# Fitting a nanobody to a ferric uptake regulator

How does a binder grip a surface that is both greasy and polar? This site on a Fur family ferric uptake regulator from Geovibrionaceae is largely helical, with leucines and aromatic rings lying beside lysines and hydroxyl groups. A partner has to cover the nonpolar parts without leaving buried polar groups unpaired.

Target sequence: MYDKILREKDLKVTPQRIFILEEIKKMGHASVEDLHEKVKNFYSSVSLATIYKNIHLLVEEDILTEVPVHGRKPVYEINIGDHVHVTCPHCGNVEDLMDVDTEPFIKEAVRQTGRKYERVAVMLQGACPKCNN

Starting nanobody sequence: QVQLQESGGGSVQAGGSLRLSCVASGSISSILVMDWYRQAPGKQRELVAGIVRDGTTYYGDFVKGRFTISRDNAKNTVYLQMDSLKPEDTAVYYCAALDLRSDQDPMDYWGHGTQVTVSS

The predicted pose of the binder on its target:
């Protein structure tokens, strides 16, 4: 599956890249450090720099999406198009909120600017149930 | 081609501080990551710190907040501020750089290294 996606973007298909993509899919949202720990179990000499290289390349090719987390390092997910993220500022948990329509944000921006927009990112920040006792 | 030149090494007493500099020159626009590594005699080379083009930083486990990596984009220079130095920090410190599109693993470019010696 991911081998076809990599080839379509003219990227070298490597076991490391396939592993990274599969791990991100399993985790939903993954930090580079978490990925590095997982990768080291199978590829013990892989550096953080190499993980950052692969992640940034995959983001540049729109295979991955970078999700900013306030006050923390970003996390990464498989690109599934525009949707809403919910983050906890206390523990850094990130969740997808798939049933929230992002189109109203685009419509209002078009109304005000007269421009076309191709992407929208919505980030909701608030204490998660575990942190909000 | 990228050239990396380290400076700022030297001798210091335990508890002291040093600031290392790494100046990058050449075809540097595609450099994604700049790292500091160190190697003590008889030991393997190990990561000290790194900085990604987007400003993200990371550190080796042994650093424990004692070192800080930073960058001055106008000078194409990466710094390593080393505080609370210990004798076990004695090593040759290397600057290294990785290109976004490189097929190589680990780093593409290495400096010559600068000696840091911490006496007790």
């Amino acid at each position: 599956m991911y081998d076809k996606i990599l080839r379509e973007k003219d990227l070298k298909v490597t076991p490391q890249r396939i592993f990274i993509l599969e791990e991100i899919k399993k985790m939903g949202h993954a930090s580079v450090e978490d990925l590095h720990e997982k990768v080291k179990n199978f590829y013990s000499s892989v550096s953080l720099a190499t993980i950052y290289k692969n992640i940034h390349l995959l983001v540049e090719e729109d295979i991955l999406t970078e999700v900013p987390v306030h006050g923390r390092k970003p996390v990464y997910e498989i690109n599934i198009g525009d949707h809403v993220h919910v983050t906890c500022p206390h523990c850094g948990n990130v969740e997808d909120l798939m049933d929230v329509d992002t189109e109203p944000f685009i419509k209002e921006a078009v109304r005000q600017t007269g421009r076309k927009y191709e992407r929208v990112a919505v980030m909701l920040q608030g204490a998660c149930p575990k942190c909000n006792n | 081609q990228v050239q990396l030149q380290e400076s700022g090494g030297g001798s210091v007493q335990a508890g002291g501080s040093l600031r290392l500099s790494c100046v990058a020159s050449g075809s540097i626009s595609s450099i994604l990551v700049m790292d500091w590594y160190r190697q003590a005699p008889g030991k393997q080379r190990e990561l000290v710190a790194g900085i990604v083009r987007d400003g993200t930083t990371y550190y080796g486990d042994f650093v424990k907040g004692r070192f800080t990596i930073s960058r001055d984009n106008a000078k194409n220079t990466v710094y390593l501020q080393m505080d609370s130095l210990k004798p076990e920090d004695t090593a040759v410190y290397y600057c290294a750089a990785l290109d976004l599109r490189s097929d190589q693993d680990p780093m593409d470019y290495w400096g010559h290294g600068t000696q840091v010696t911490v006496s007790s």

All structures and binding changes here are computed predictions, unconfirmed by measurement. Each mutant is compared with the reference, meaning the best design so far. Substitutions are always in the nanobody, whose binding loops are CDR1, CDR2 and CDR3. Numbering is sequential along each chain and follows no antibody scheme.

## The loops around target T50 and Y52

Does D105L leave the target bound more firmly than the starting design does?

Result: No, far less firmly, by prediction. In CDR3, D105 rests against target T50 and hydrogen bonds to it. Leucine cannot form that side-chain bond, which may be why the mutant has no reliable bound position.

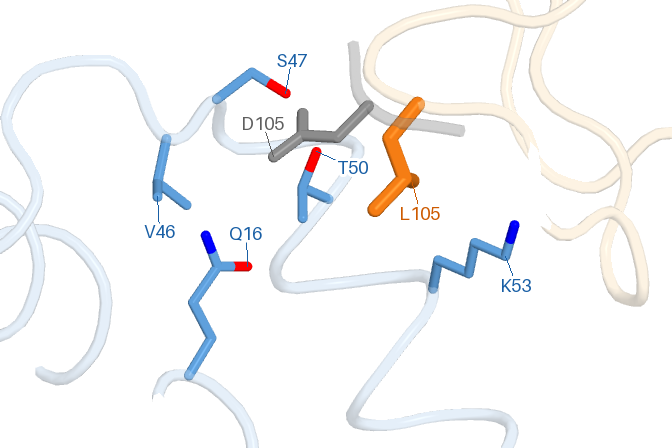
D105L, with the old side chain in gray, the new one in orange, and target Q16, V46, S47, T50 and K53 in blue. The close-ups each come from a single predicted structure, whose polar contacts are dashed; the text counts only contacts that most of the models share.

Would L32R/Y58G be a step backward for this binder?

Result: Yes, predicted binding worsens greatly. L32 in CDR1 lies against target K53 and H56, while Y58 in CDR2 covers target L48 and Y52. The mutant cannot be placed with confidence. Arginine brings positive charge near a lysine and glycine removes a ring, so either could be responsible.

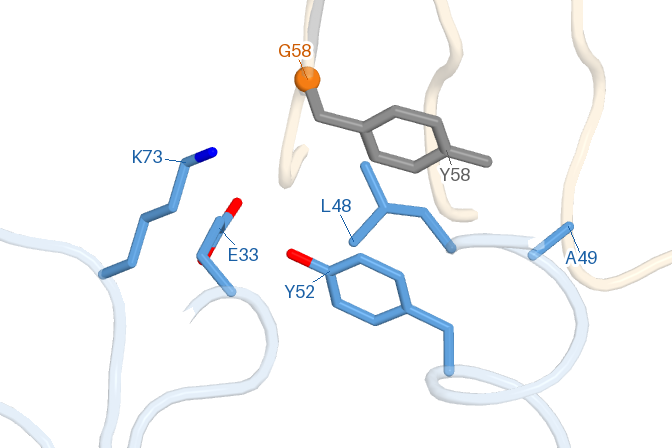
Y58G laid onto the earlier design's pose, near target L48 and Y52.

Following Y58H alone, how does the binder compare with the reference?

Result: It is predicted to bind far worse, and no convincing complex emerges. Histidine is aromatic but smaller and more polar than tyrosine, so it probably covers target L48 and Y52 less well.

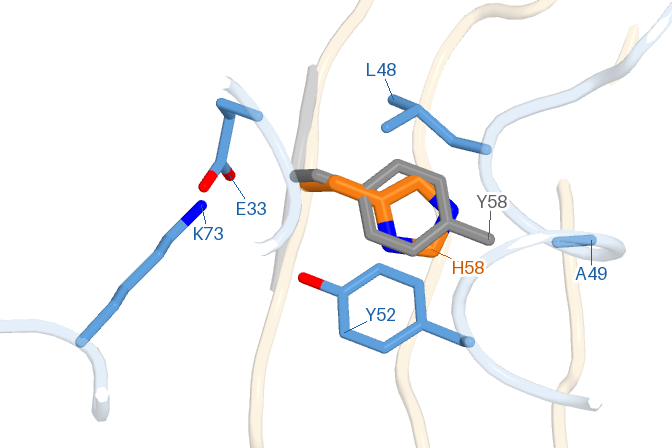
Y58H beside target L48, A49 and Y52.

Y58M: keep or toss, binding-wise?

Result: Toss; modelled binding worsens sharply, and the binder's placement becomes uncertain. Methionine is hydrophobic but flexible, which suggests that target L48 and Y52 need more than grease, perhaps a broad, rigid face.

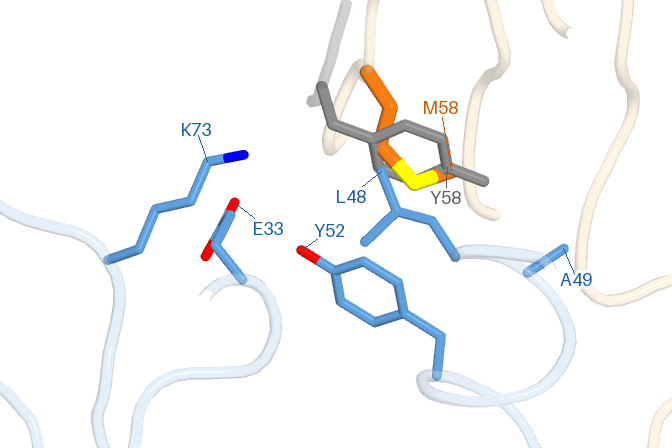
Y58M with target L48, Y52 and K73.

Suppose we introduce Y58S/D99E. What happens to binding?

Result: Predicted binding decreases steeply, with no dependable pose. Serine keeps a hydroxyl but loses the ring that meets target L48 and Y52, while D99 in CDR3 only grazes target K53. The single substitutions at 58 make serine the likelier cause, though D99E is not tested alone.

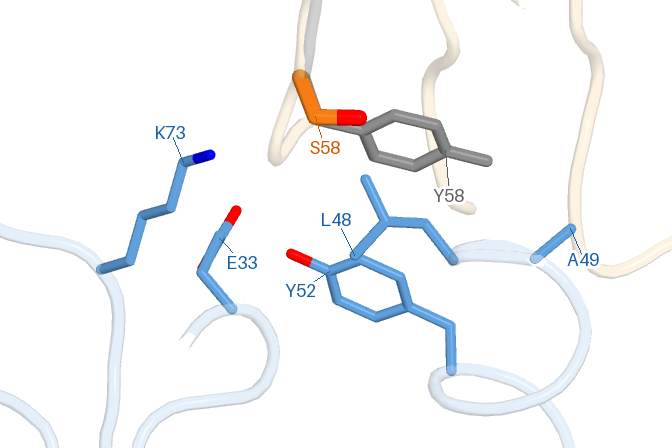
Y58S superimposed on the earlier design's pose, by target L48 and Y52.

## CDR1 and CDR3 along target A49 to K53

Is the target held more firmly after L32G/L98I?

Result: No, the computed hold is far weaker, and the bound arrangement is unclear. Binder L32 and L98 both lean on target K53, with L98 also reaching target A49 from CDR3. Glycine deletes one side chain and isoleucine moves the other's branch point, so either could spoil the fit.

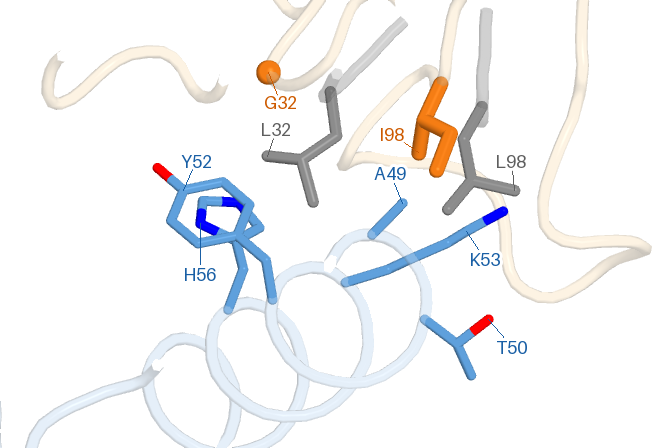
L32G/L98I among target A49, Y52, K53 and H56.

Would D35E/Q104V set the binder back?

Result: No, the prediction is more like standing still. Position 35 in CDR1 just brushes target A49 with either acid. In CDR3, position 104 loses its backbone hydrogen bond to target K53, and binder V33 and M107 stop packing against target A49. These losses seem tolerable here, but the substitutions are not carried forward.

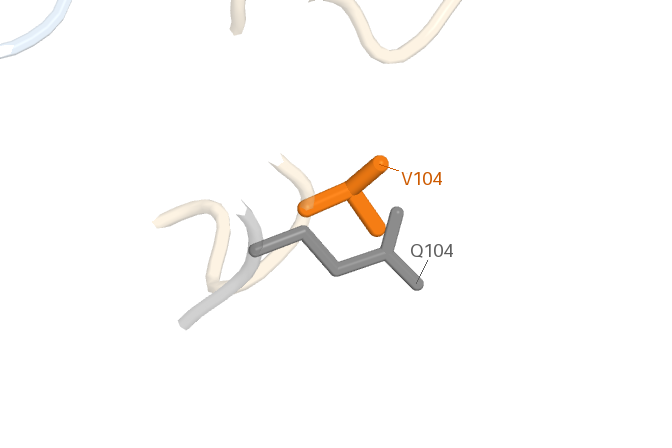
Q104V, with no target residue close enough to be drawn.

With P106G, how does binding compare with the reference?

Result: It is predicted to be better, and this mutant becomes the reference. Proline and glycine both make only glancing contact with target T50, and binder V52 and D54 lose their packing against target H56. The contacts do not explain the gain. Glycine may let CDR3 take a shape that proline's ring restricts.

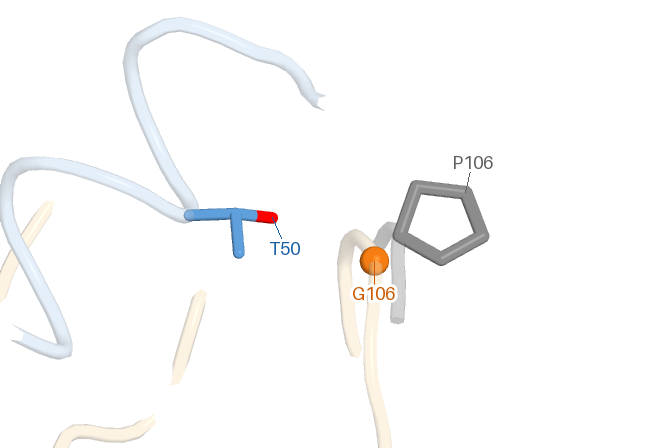
P106G next to target T50.

L98Y/D105P: keep or toss?

Result: Toss; expected binding worsens greatly, leaving no trustworthy pose. Tyrosine may be too bulky where L98 meets target A49 and K53. Binder D105 only skims target Q16 in the new reference, but proline both removes its charge and constrains the loop. The two effects cannot be separated.

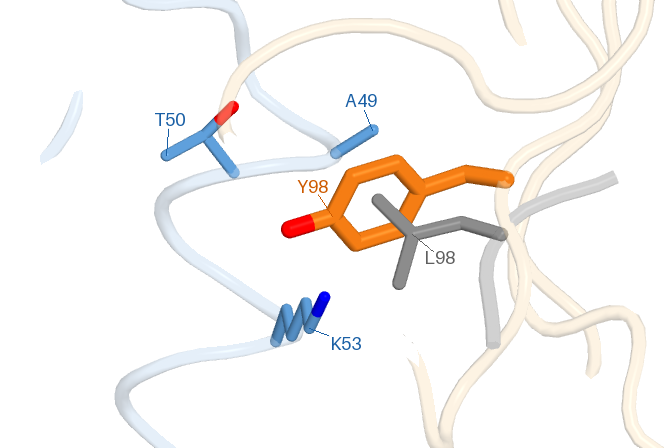
L98Y facing target A49, T50 and K53.

What happens to binding if D105L is introduced with G106 now in place?

Result: Predicted binding again decreases sharply. Leucine, like aspartate, hardly reaches target Q16, and binder D103 even gains a contact with target K12, so the contacts give no clear reason. Aspartate may support the loop's shape or suit its polar surroundings better.

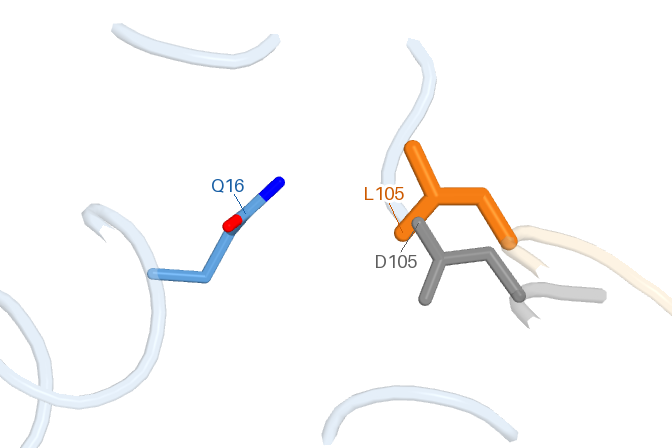
D105L near target Q16.

## The rim formed by target Y52, K53 and H56

Does L32F/Q104S leave the target bound more firmly than the reference does?

Result: Yes, more firmly in the prediction, and both substitutions join P106G in the reference. F32 keeps leucine's contacts with target K53 and H56 and adds target Y52, plausibly because its ring spans more surface. S104 gives up the backbone hydrogen bond to target K53 and sits lightly by it and T50.

Elsewhere, binder D103 gains a salt bridge to target K12, and binder D105 hydrogen bonds to target Q16 and nestles against target V46. Binder D54 is no longer near the like charge of target E66, though binder T56 loses its packing with target K73. Neither substitution can take sole credit.

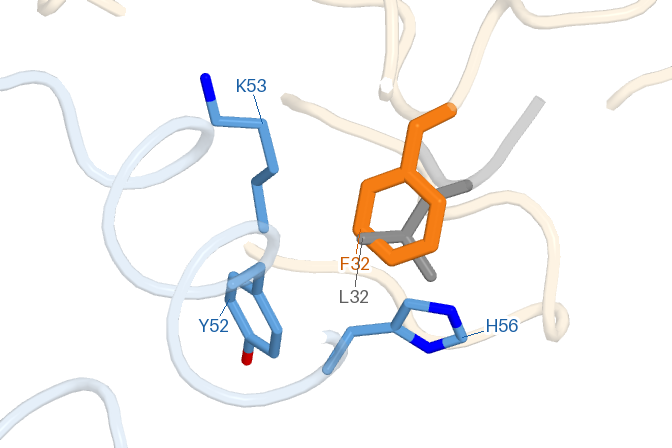
L32F with target Y52, K53 and H56.

Would Y58T be a step backward?

Result: Yes, computed binding worsens greatly, and no clear docking position remains. Threonine is short and branched, and probably cannot stretch across target L48 and Y52 as tyrosine does.

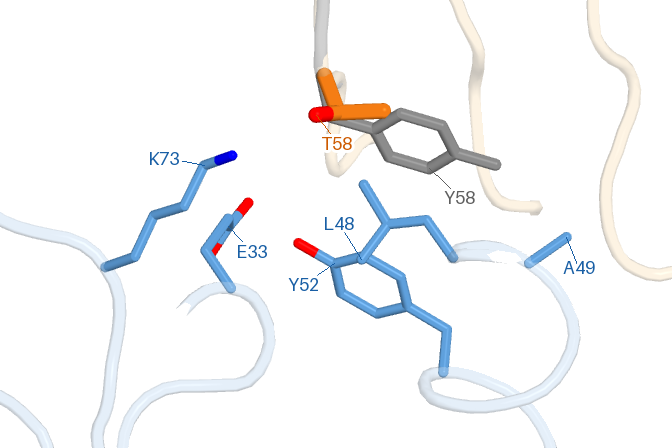
Y58T overlaid on the earlier design's pose, beside target L48 and Y52.

Following F32S/D35V, how does the binder measure up?

Result: It is modelled to bind far worse than the reference. S32 still meets target K53 but loses Y52 and H56, while position 35 stays marginal to target A49. Binder V52 and D54 pick up contacts with target H56, but D54 also nears the negative target E66 again. CDR3 loses its salt bridge to target K12 and its links to target V46 and S47. The missing ring is a plausible cause, although D35V may contribute.

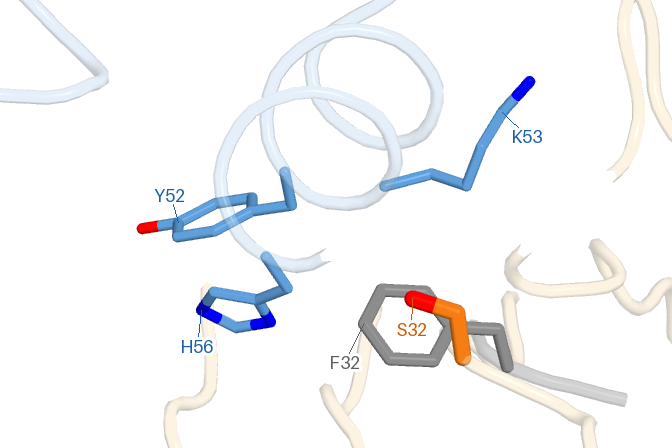
F32S alongside target Y52, K53 and H56.

L98Y/L100F: worth keeping, or one to toss?

Result: Toss; predicted binding falls a long way, with no credible bound arrangement. These CDR3 leucines line the target helix, L98 at target A49 and K53, and L100 at target H56 and L57. Larger rings may crowd it. L98Y appears in both this mutant and an earlier poor one, but never alone.

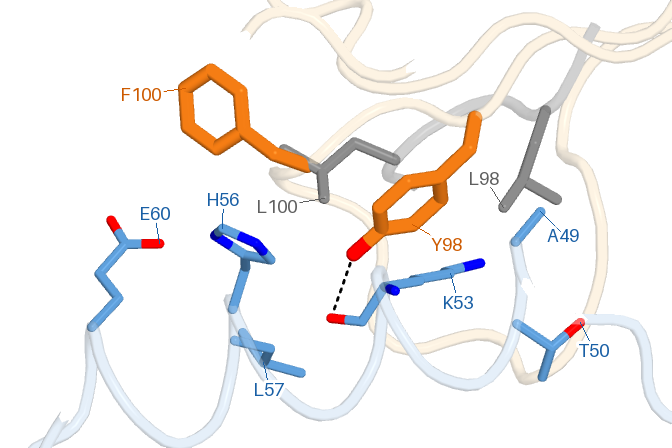
L98Y/L100F along target A49, K53, H56 and L57.

Suppose F32G goes in by itself. What happens to binding?

Result: Modelled binding decreases greatly. Glycine retains only a faint touch on target Y52, and the nanobody shifts. Binder T56 and Y58 come off target Y52, and binder T57 loses its backbone hydrogen bond to target K73. New contacts from binder D54, T56 and L100 to target P74, L48 and Y52, respectively, do not compensate. The phenylalanine appears to help seat neighbouring CDR2.

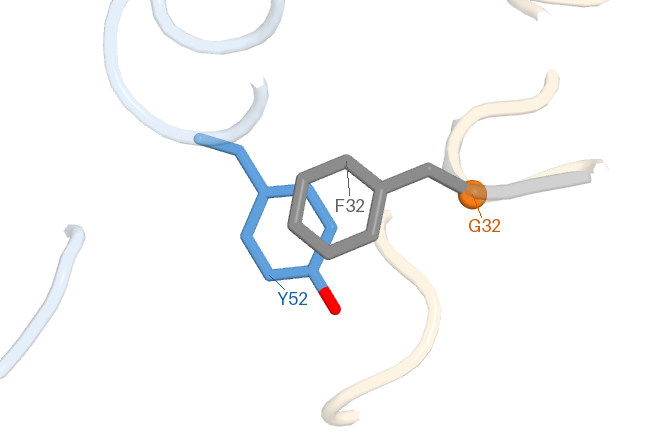
F32G near target Y52, with the old binder laid onto the new pose.

Might F32D give a firmer hold than the reference?

Result: No, the expected hold is far weaker, and the complex cannot be modelled with confidence. Aspartate could in principle pair with target K53. However, it offers little surface for target Y52 and H56, and burying its charge is probably costly.

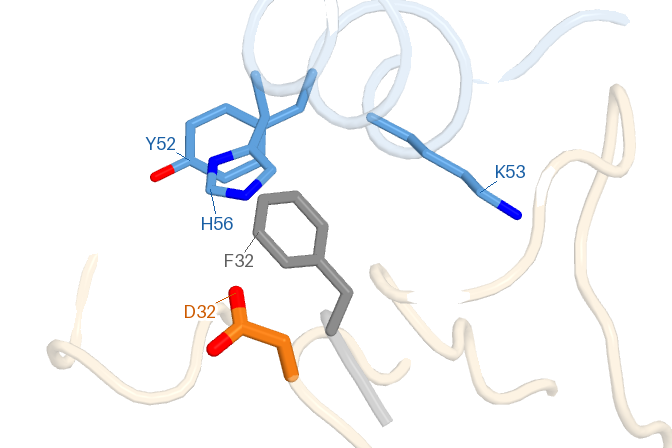
F32D amid target Y52, K53 and H56.

Would S102L cost the binder any ground?

Result: No, predicted binding stays about level, and the reference keeps serine. This CDR3 position hydrogen bonds to target K53 through its backbone with either residue, which may explain the tolerance. An added backbone bond from binder D99 to the same lysine brings no evident benefit.

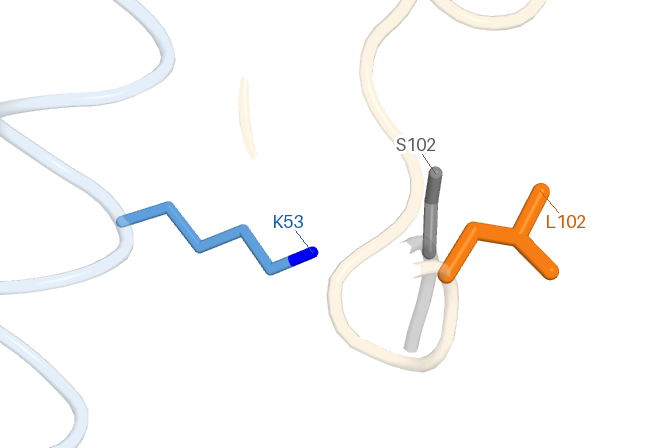
S102L beside target K53.

## The whole interface

The best design carries L32F/Q104S/P106G and is predicted to bind far better than the start, with moderate confidence in its modelled interface.

Final sequence: QVQLQESGGGSVQAGGSLRLSCVASGSISSIFVMDWYRQAPGKQRELVAGIVRDGTTYYGDFVKGRFTISRDNAKNTVYLQMDSLKPEDTAVYYCAALDLRSDSDGMDYWGHGTQVTVSS

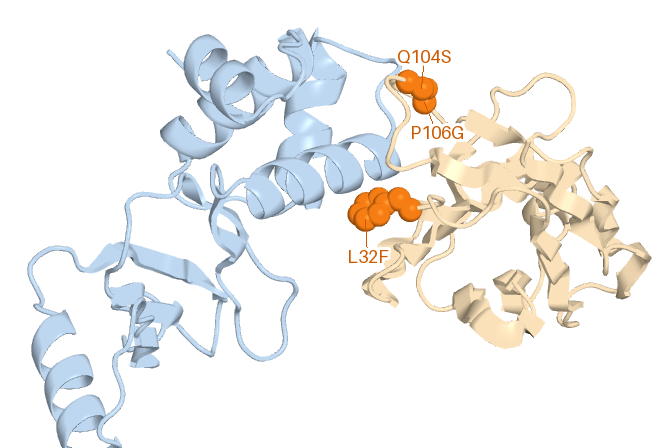
The final complex, with the target in pale blue, the binder in pale orange and the L32F/Q104S/P106G side chains as orange spheres.

The predictions favor two aromatic residues around target Y52. Binder F32 also covers target K53 and H56, and binder Y58 also covers target L48. Small or charged residues at 32 fare badly, as does every replacement tried at 58, including histidine and methionine. Binder V52 and T56 complete the packing around target Y52, while the backbone of binder T57 holds target K73.

Along the helix, the favored design keeps leucines at 98 and 100, with binder V33 and M107 against target A49. Enlarging the leucines to aromatic residues looks risky, though that evidence comes only from paired substitutions.

Further along CDR3, the predictions favor polar partners and a small residue at 106, where glycine beats proline. Binder D103 pairs with target K12, and binder D105 engages target Q16, V46, S47 and T50. Leucine is best avoided at 105, yet is tolerated at 102, where the backbone makes the contact.